Antibody Fv variants against the repressor YvoA

A proline in a loop between two strands marks this site on YvoA, an HTH-type transcriptional repressor from Streptomyces. To one side lie hydrophobic strand residues, and to the other a helical surface rich in arginine.

Target sequence: MAAESNSSPIDPSKIAYVYMQVADHIAARIASGDLRPGARLPGERDLGTEYGVAYLTARRAIRELRERGLVVTLPAKGTFVAYPPEPEAGSTPEQ

Starting Fv: VH: EVQLVQSGAEVKKPGSSVKVSCKASGGTFRYSYYSWVRQAPGQGLEWMGVILPIFGLTDYAQKFQGRVTITADESTSTAYMELSSLRSEDTAVYYCARSSTGLGYDIFDYWGQGTLVTVSS VL: NFMLTQPHSVSESPGKTVTISCTRSSGDIEFPKVQWYQQRPGSAPTTVIYRNDKRPSGVPDRFSGSIDSSSNSASLTISGLKTEDEADYYCQSEDDDTKYLVFGGGTKLTVL

Predicted complex (target, then binder):
Amino acid sequence: MAAESNSSPIDPSKIAYVYMQVADHIAARIASGDLRPGARLPGERDLGTEYGVAYLTARRAIRELRERGLVVTLPAKGTFVAYPPEPEAGSTPEQ
Amino acid sequence: EVQLVQSGAEVKKPGSSVKVSCKASGGTFRYSYYSWVRQAPGQGLEWMGVILPIFGLTDYAQKFQGRVTITADESTSTAYMELSSLRSEDTAVYYCARSSTGLGYDIFDYWGQGTLVTVSS
Amino acid sequence: NFMLTQPHSVSESPGKTVTISCTRSSGDIEFPKVQWYQQRPGSAPTTVIYRNDKRPSGVPDRFSGSIDSSSNSASLTISGLKTEDEADYYCQSEDDDTKYLVFGGGTKLTVL
Repeated sequence: MAAESNSSPIDPSKIAYVYMQVADHIAARIASGDLRPGARLPGERDLGTEYGVAYLTARRAIRELRERGLVVTLPAKGTFVAYPPEPEAGSTPEQ
Repeated sequence: EVQLVQSGAEVKKPGSSVKVSCKASGGTFRYSYYSWVRQAPGQGLEWMGVILPIFGLTDYAQKFQGRVTITADESTSTAYMELSSLRSEDTAVYYCARSSTGLGYDIFDYWGQGTLVTVSS
Repeated sequence: NFMLTQPHSVSESPGKTVTISCTRSSGDIEFPKVQWYQQRPGSAPTTVIYRNDKRPSGVPDRFSGSIDSSSNSASLTISGLKTEDEADYYCQSEDDDTKYLVFGGGTKLTVL
């Protein structure tokens, strides 16, 4: 189950949409290394419980993270932290 | 620059299977999505499924569940789609399409040239 | 389960502007976002718009995309029409629940 604390990083009184606040919080956990490349995120419902938001809000947050390139999603398989972007053009072909 | 080159046209009998290949050059194969999309003659586009090689994970549209298998061979940078129990309505051009993980599997940045599969008695 | 409905065909003269609609039958057109593909006869599709209104590198700025939440629809607008724009155009989005990709039925653009 999600965190048992009543405290939440989400502030509905802020101008930023709640789903963006959830996305930003997860992005910070990825940047800090708390969530490593390849780690599986909780599903939409569990993530909603963890952040104290509706599951549809968690779904929109995951979409935002997908658009930022921070996570990858496969339909029935879930959402995972992406590996860092690969260099294009000039990459070593054998590595 | 990414190129996707697919295997040649095939003629199949009903009840058989077909396996279409999609060889990627340029970019990094294991860190990209590869989807298969088909187009029956005179018809629109229909998504069949996707593979993400780095995680070894696949998913398939419900319509094709149980008949389609999508695989990848990292050593040759080649994705494959196998469709079994072929019927005449499976006659179509089959495309592979790539998506970078930065874009997401829902946005195709490169398409193969297509492979015509004809199923006839 | 939803459908993306496009007009079967549209036509317009060179130099003019055409708009192709894509109406989503259920769920929200704004999320998931909409892609547009161009398919010239005998060729594979190519992406002309992604994430509602963004152009891939190499796509002319006379191609634009937009969303109208009130009609739950997306639009592809092509200004300064050229004969080379004659093609089939498909919108595409994602089922919000299943995550499967869904294409519109396609629109044949004729440039007269």

Every structure and every effect on binding here comes from computational prediction, and none is measured. Numbering runs sequentially along each chain, with no antibody scheme. Binder residues are labelled VH or VL, and unlabelled residues are the target's.

The first variant has aspartate in place of VH Tyr105 and glutamine in place of VL Lys99. Binding-wise, it is predicted to be severely impaired. Both original residues rest against the loop proline, Pro75, and the lysine also pairs with Glu44, despite lying near Arg59 and Arg63. The variant cannot be placed reliably, so loss of these contacts is only a possible cause. The starting Fv remains the working design.

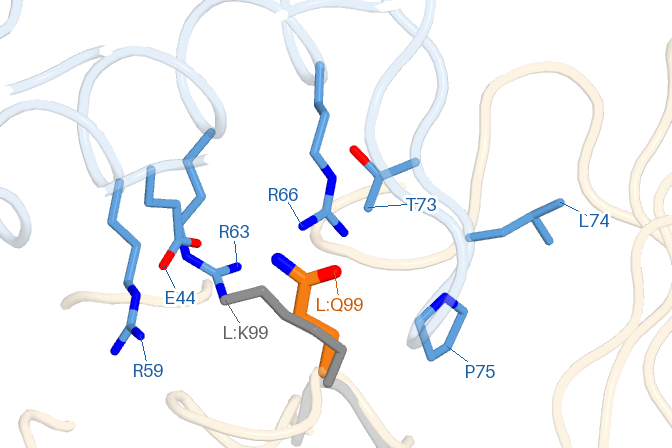
Glutamine in place of VL Lys99, laid onto the earlier pose near Glu44, Arg59, Arg63 and Pro75, with the old side chain gray, the new one orange and target residues blue. The close-ups each come from a single predicted structure, whose polar contacts are dashed; some don't hold up in repeat predictions, and the text doesn't count them.

According to the structural model, tyrosine in place of VH Leu52 with isoleucine in place of VH Asp59 greatly decreases binding. In CDR-H2, the leucine covers Val72 and Leu74, while the aspartate meets Pro75 and Ala76 and hydrogen bonds to the latter's backbone. Tyrosine adds bulk and isoleucine cannot make that bond, but no dependable complex emerges to show which matters. Neither is kept.

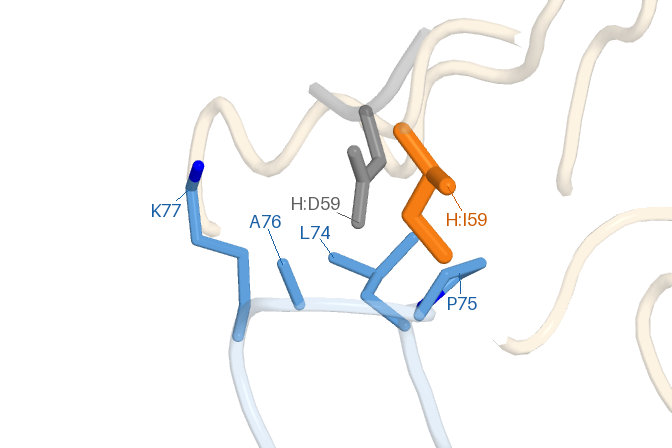
Isoleucine in place of VH Asp59, laid onto the earlier pose beside Leu74, Pro75, Ala76 and Lys77.

Next comes glutamate in place of VH Asp106 with isoleucine in place of VL Phe31. Predicted call: enhances binding. The longer CDR-H3 acid keeps the salt bridge to Arg66. In CDR-L1, the phenylalanine lies against Arg60, whereas isoleucine only grazes Arg60 and Arg63. The contacts do not explain the gain. Both mutations enter the working design.

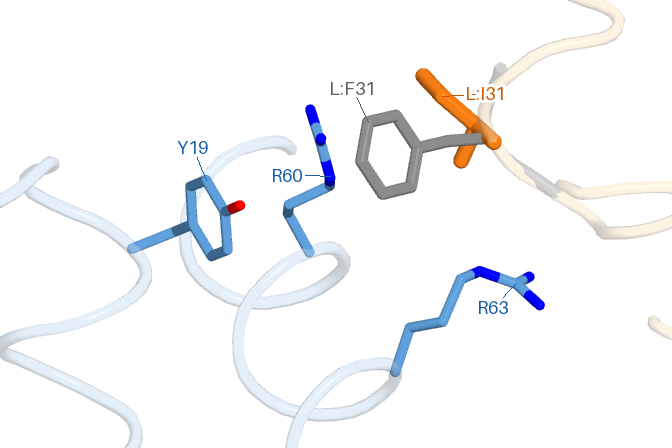
Isoleucine in place of VL Phe31, with Tyr19, Arg60 and Arg63.

The variant with arginine in place of VL Pro32 loses much of its predicted affinity. The proline sits against Arg63. Arginine instead reaches Glu44 and Tyr55 for a salt bridge and a hydrogen bond, but presses against the like-charged Arg59. The pose shifts and VL Lys33 loses its salt bridge to Glu67, so the new bonds seem to cost more than they return. Proline stays.

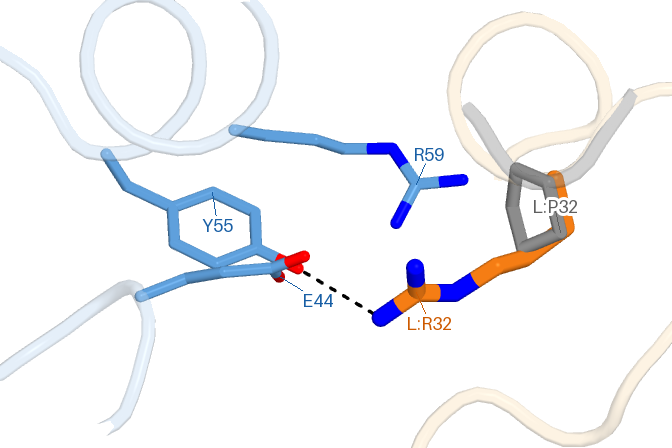
Arginine in place of VL Pro32 near Glu44, Tyr55 and Arg59, with the old binder laid onto the new pose.

With tryptophan in place of VH Phe55 and alanine in place of VL Pro32, the modelled complex is less tight than the working design's. Tryptophan keeps the phenylalanine's contacts with Val72, Phe80 and Tyr83 but loses Gly38. Alanine exchanges packing against Arg63 for a backbone hydrogen bond to it. Nearby salt bridges rearrange and VH Leu52 leaves Val72. Neither mutation can be blamed alone, and both are dropped.

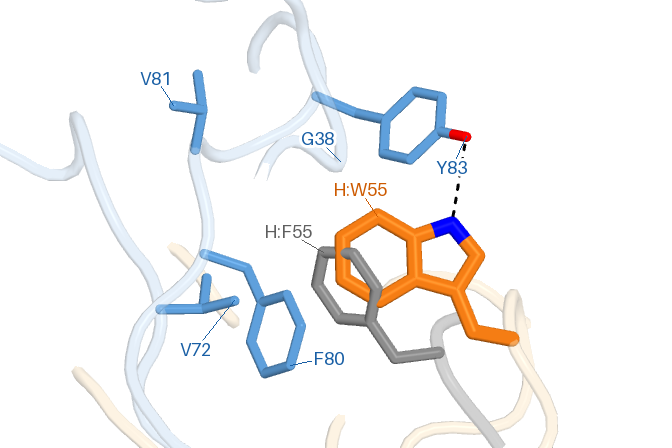
Tryptophan in place of VH Phe55, with Gly38, Val72, Phe80 and Tyr83.

The variant with asparagine in place of VL Lys33 and tyrosine in place of VL Thr98 shows sharply reduced predicted binding. Neutral asparagine cannot replace the lysine's salt bridge to Glu67, and tyrosine puts a large ring where threonine just brushes Pro75. The variant's placement is too uncertain to confirm either explanation, and it is set aside.

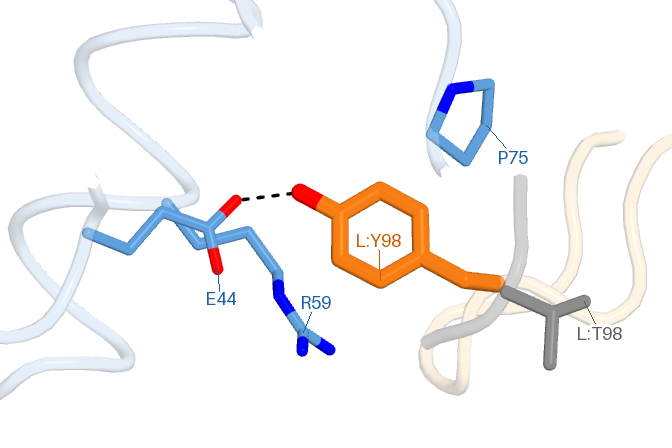
Tyrosine in place of VL Thr98, with Glu44, Arg59 and Pro75.

Binding-wise, the variant with alanine in place of VH Thr58 is predicted to be improved. This position hydrogen bonds to Lys77 through its backbone, so the bond survives, and VH Tyr105 gains contact with Thr73. The smaller side chain may let the binder settle better around the target loop. Alanine is carried forward.

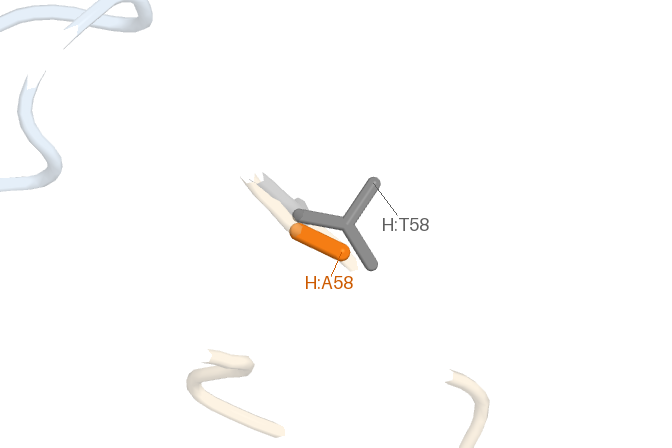
Alanine in place of VH Thr58, with no target residue close enough to draw.

According to the model, lysine in place of VH Glu106 strongly decreases binding. The glutamate pairs with Arg66, and lysine would face that arginine with a positive charge. No reliable pose results, but since both aspartate and glutamate make the bridge, a need for negative charge is the natural inference. Glutamate stays.

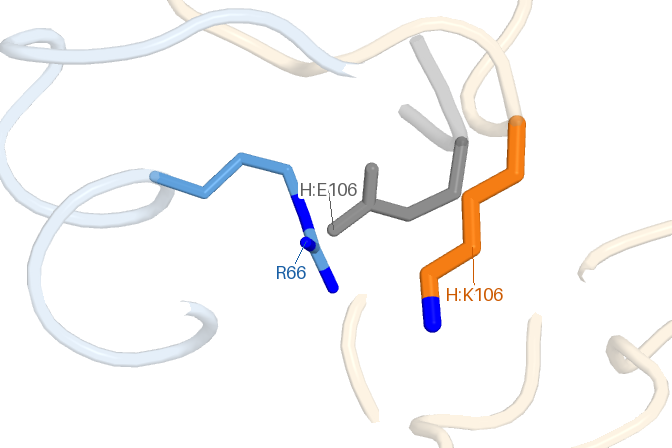
Lysine in place of VH Glu106, with Arg66.

Next is leucine in place of VH Ala58 with arginine in place of VH Thr101. Predicted call: greatly reduces binding. Leucine loses the backbone bond to Lys77 and only skims that residue and Leu74. Arginine gives up the threonine's contact with Val72 and lies against Pro85. Both positions may prefer compact residues, though their effects are not separated. The working design stands.

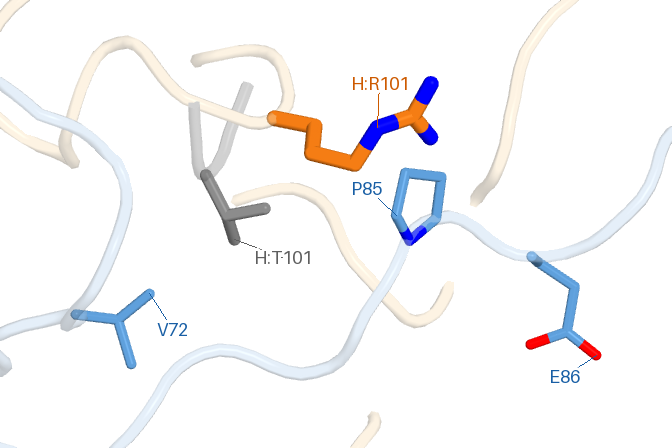
Arginine in place of VH Thr101, with Val72, Pro85 and Glu86.

The variant with serine in place of VH Thr28 and isoleucine in place of VH Asp59 is expected to lose a great deal of affinity. Serine trades a faint contact with Glu88 for a hydrogen bond to Glu86. Isoleucine lies against Leu74, Pro75 and Lys77 but lacks the aspartate's bond to Ala76. The bond from VH Ala58 to Lys77 also goes, as does the contact of VL Tyr100 with Pro75. Both variants carrying this isoleucine fare badly, which suggests, without isolating it, that the target loop needs a polar partner. Neither mutation is kept.

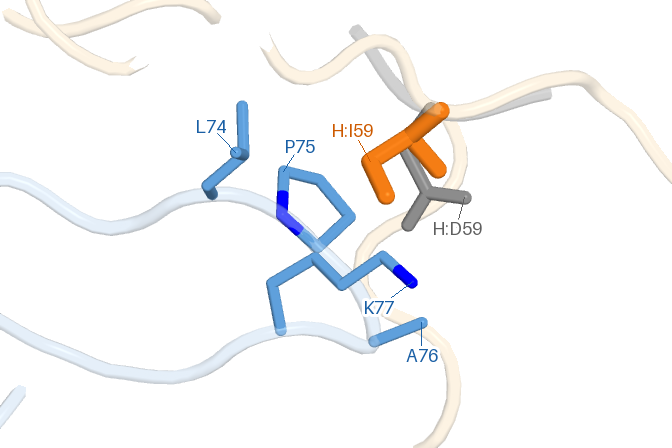
Isoleucine in place of VH Asp59, with Leu74, Pro75, Ala76 and Lys77.

With lysine in place of VL Arg51 and aspartate in place of VL Glu94, the Fv is predicted to bind far less tightly than the working design. Lysine turns the arginine's packing against Glu67 into a salt bridge, but VL Lys33 loses its own. The glutamate spans Arg63 and Arg66, while the shorter aspartate holds only Arg63. Charge is conserved, so reach probably matters too. Both are dropped.

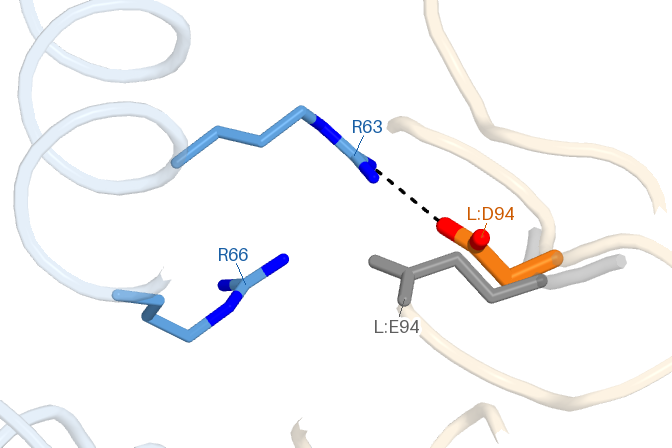
Aspartate in place of VL Glu94, with Arg63 and Arg66.

The variant with phenylalanine in place of VH Tyr31 and tyrosine in place of VL Lys33 shows much weaker computed binding. Lacking the hydroxyl, phenylalanine makes no hydrogen bond to Glu86, and it leaves that residue and Tyr83 for Pro85. The new tyrosine touches Arg63 and offers Glu67 a hydrogen bond instead of a salt bridge. The binder shifts, and VL Glu94 loses both arginine partners. The variant is discarded.

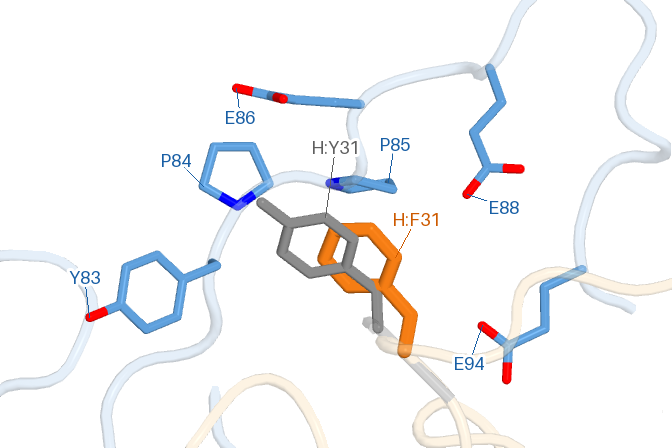
Phenylalanine in place of VH Tyr31, with Tyr83, Pro84, Pro85 and Glu86.

Binding-wise, the variant with asparagine in place of VL Arg51 is heavily impaired in the prediction. The long CDR-L2 arginine lies against Glu67, which asparagine hardly reaches. Despite some new contacts elsewhere, VL Pro32 and VL Lys33 lose packing and VL Asp96 loses its bridge to Arg59. The arginine may help seat VL on the helical surface, and it stays.

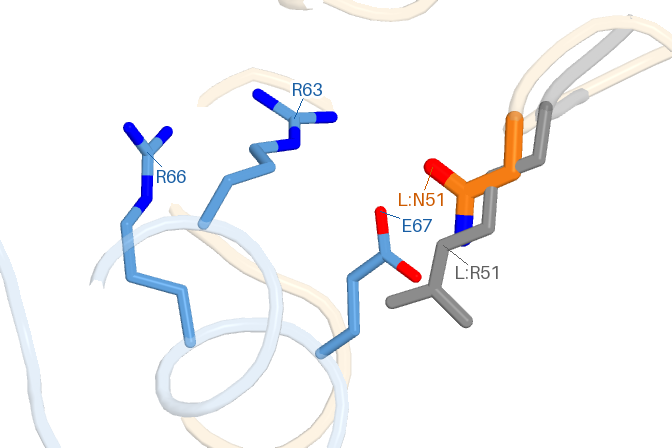
Asparagine in place of VL Arg51, with Arg63, Arg66 and Glu67.

According to the model, aspartate in place of VH Phe55 with asparagine in place of VH Tyr105 decreases binding steeply. Aspartate hydrogen bonds to Tyr83 but gives up the ring's hydrophobic packing. Asparagine touches Val72 and bonds to the Thr73 backbone, but leaves Pro75, while VH Tyr33 loses its own bond to Thr73. Small polar groups seem poor cover for this largely nonpolar surface. Neither is retained.

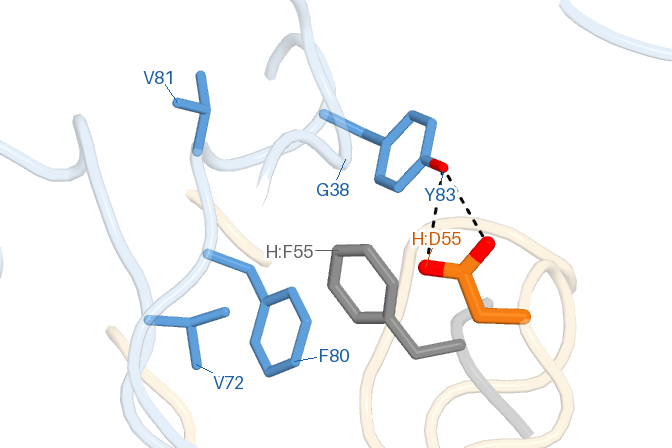
Aspartate in place of VH Phe55, with Gly38, Val72, Phe80 and Tyr83.

The variant with valine in place of VH Leu57 and isoleucine in place of VL Thr98 suffers a large loss of predicted affinity. Leucine spans Leu74, Lys77 and Phe80, whereas the shorter valine reaches only Lys77. Isoleucine has no lasting contact where threonine grazes Pro75. VH Tyr33 also leaves Leu74, so thinner hydrophobic packing is a plausible cause, alongside a lost bridge between VL Asp96 and Arg59. The working design is unchanged.

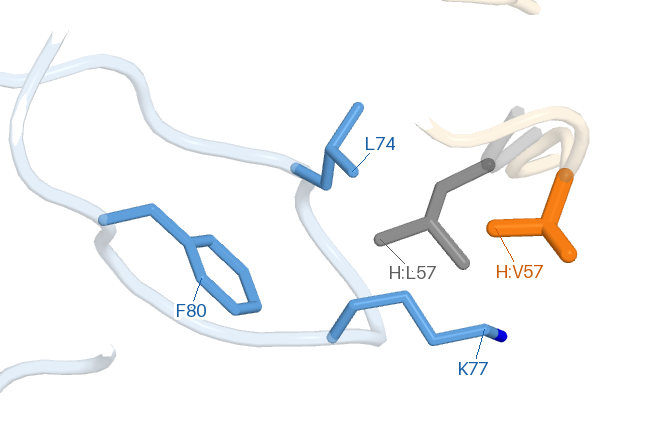
Valine in place of VH Leu57, with Leu74, Lys77 and Phe80.

With asparagine in place of VH Tyr31 and leucine in place of VH Phe55, the modelled complex is tighter than the working design's. Asparagine replaces the tyrosine's contacts with Tyr83 and Glu86 by a hydrogen bond to the Tyr83 backbone. Leucine stays hydrophobic but keeps only Phe80 of the ring's partners. The pose shifts and VH Tyr33 gains Val72. The smaller pair may permit a better fit, though neither earns the credit alone. Both are kept.

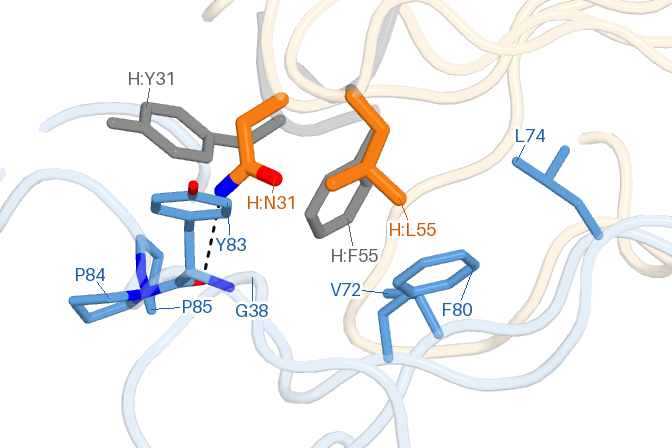
Leucine in place of VH Phe55 and asparagine in place of VH Tyr31, with Val72, Leu74, Phe80 and Tyr83.

This last variant is the best overall, carrying VH Asn31, VH Leu55, VH Ala58, VH Glu106 and VL Ile31. Its interface is modelled with confidence, and its predicted binding is far better than the starting Fv's.

Final Fv: VH: EVQLVQSGAEVKKPGSSVKVSCKASGGTFRNSYYSWVRQAPGQGLEWMGVILPILGLADYAQKFQGRVTITADESTSTAYMELSSLRSEDTAVYYCARSSTGLGYEIFDYWGQGTLVTVSS VL: NFMLTQPHSVSESPGKTVTISCTRSSGDIEIPKVQWYQQRPGSAPTTVIYRNDKRPSGVPDRFSGSIDSSSNSASLTISGLKTEDEADYYCQSEDDDTKYLVFGGGTKLTVL

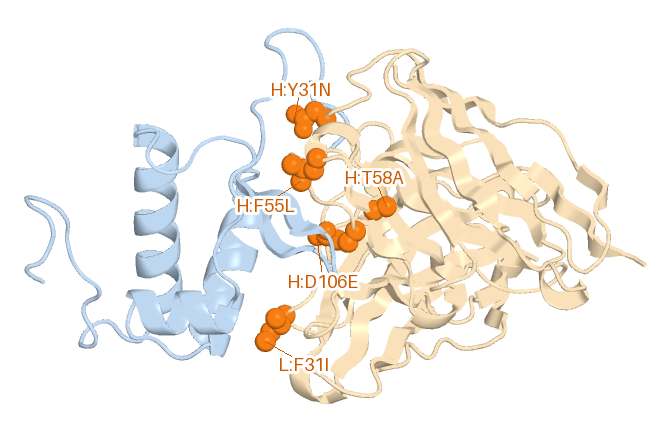
The whole final complex, with the target pale blue, the binder pale orange and side chains that differ from the start as orange spheres.

On the helical surface, the predictions favor acids with enough reach: VH Glu106 for Arg66, VL Glu94 for Arg63 and Arg66, and VL Asp96 and VL Asp97 around Arg59. They favor long basic residues opposite the target's acids, with VL Lys33 and VL Arg51 at Glu67 and VL Lys99 at Glu44.

Over the strands and loop, they favor leucines at VH 52, 55 and 57 to cover Val72, Leu74 and Phe80, and the rings of VH Tyr105 and VL Tyr100 against Pro75. VH Asn31, VH Tyr33 and VH Asp59 supply hydrogen bonds to the target's backbone, and VH 58 does best small.

The clearest things to avoid are positive charge at VH 106 or VL 32, beside the target's arginines, and a short neutral residue at VL 51. Paired mutations also argue, less directly, against charge on the hydrophobic patch, a nonpolar residue at VH 59, removing the charge of VL Lys33, and shortening VH Leu57 or VL Glu94.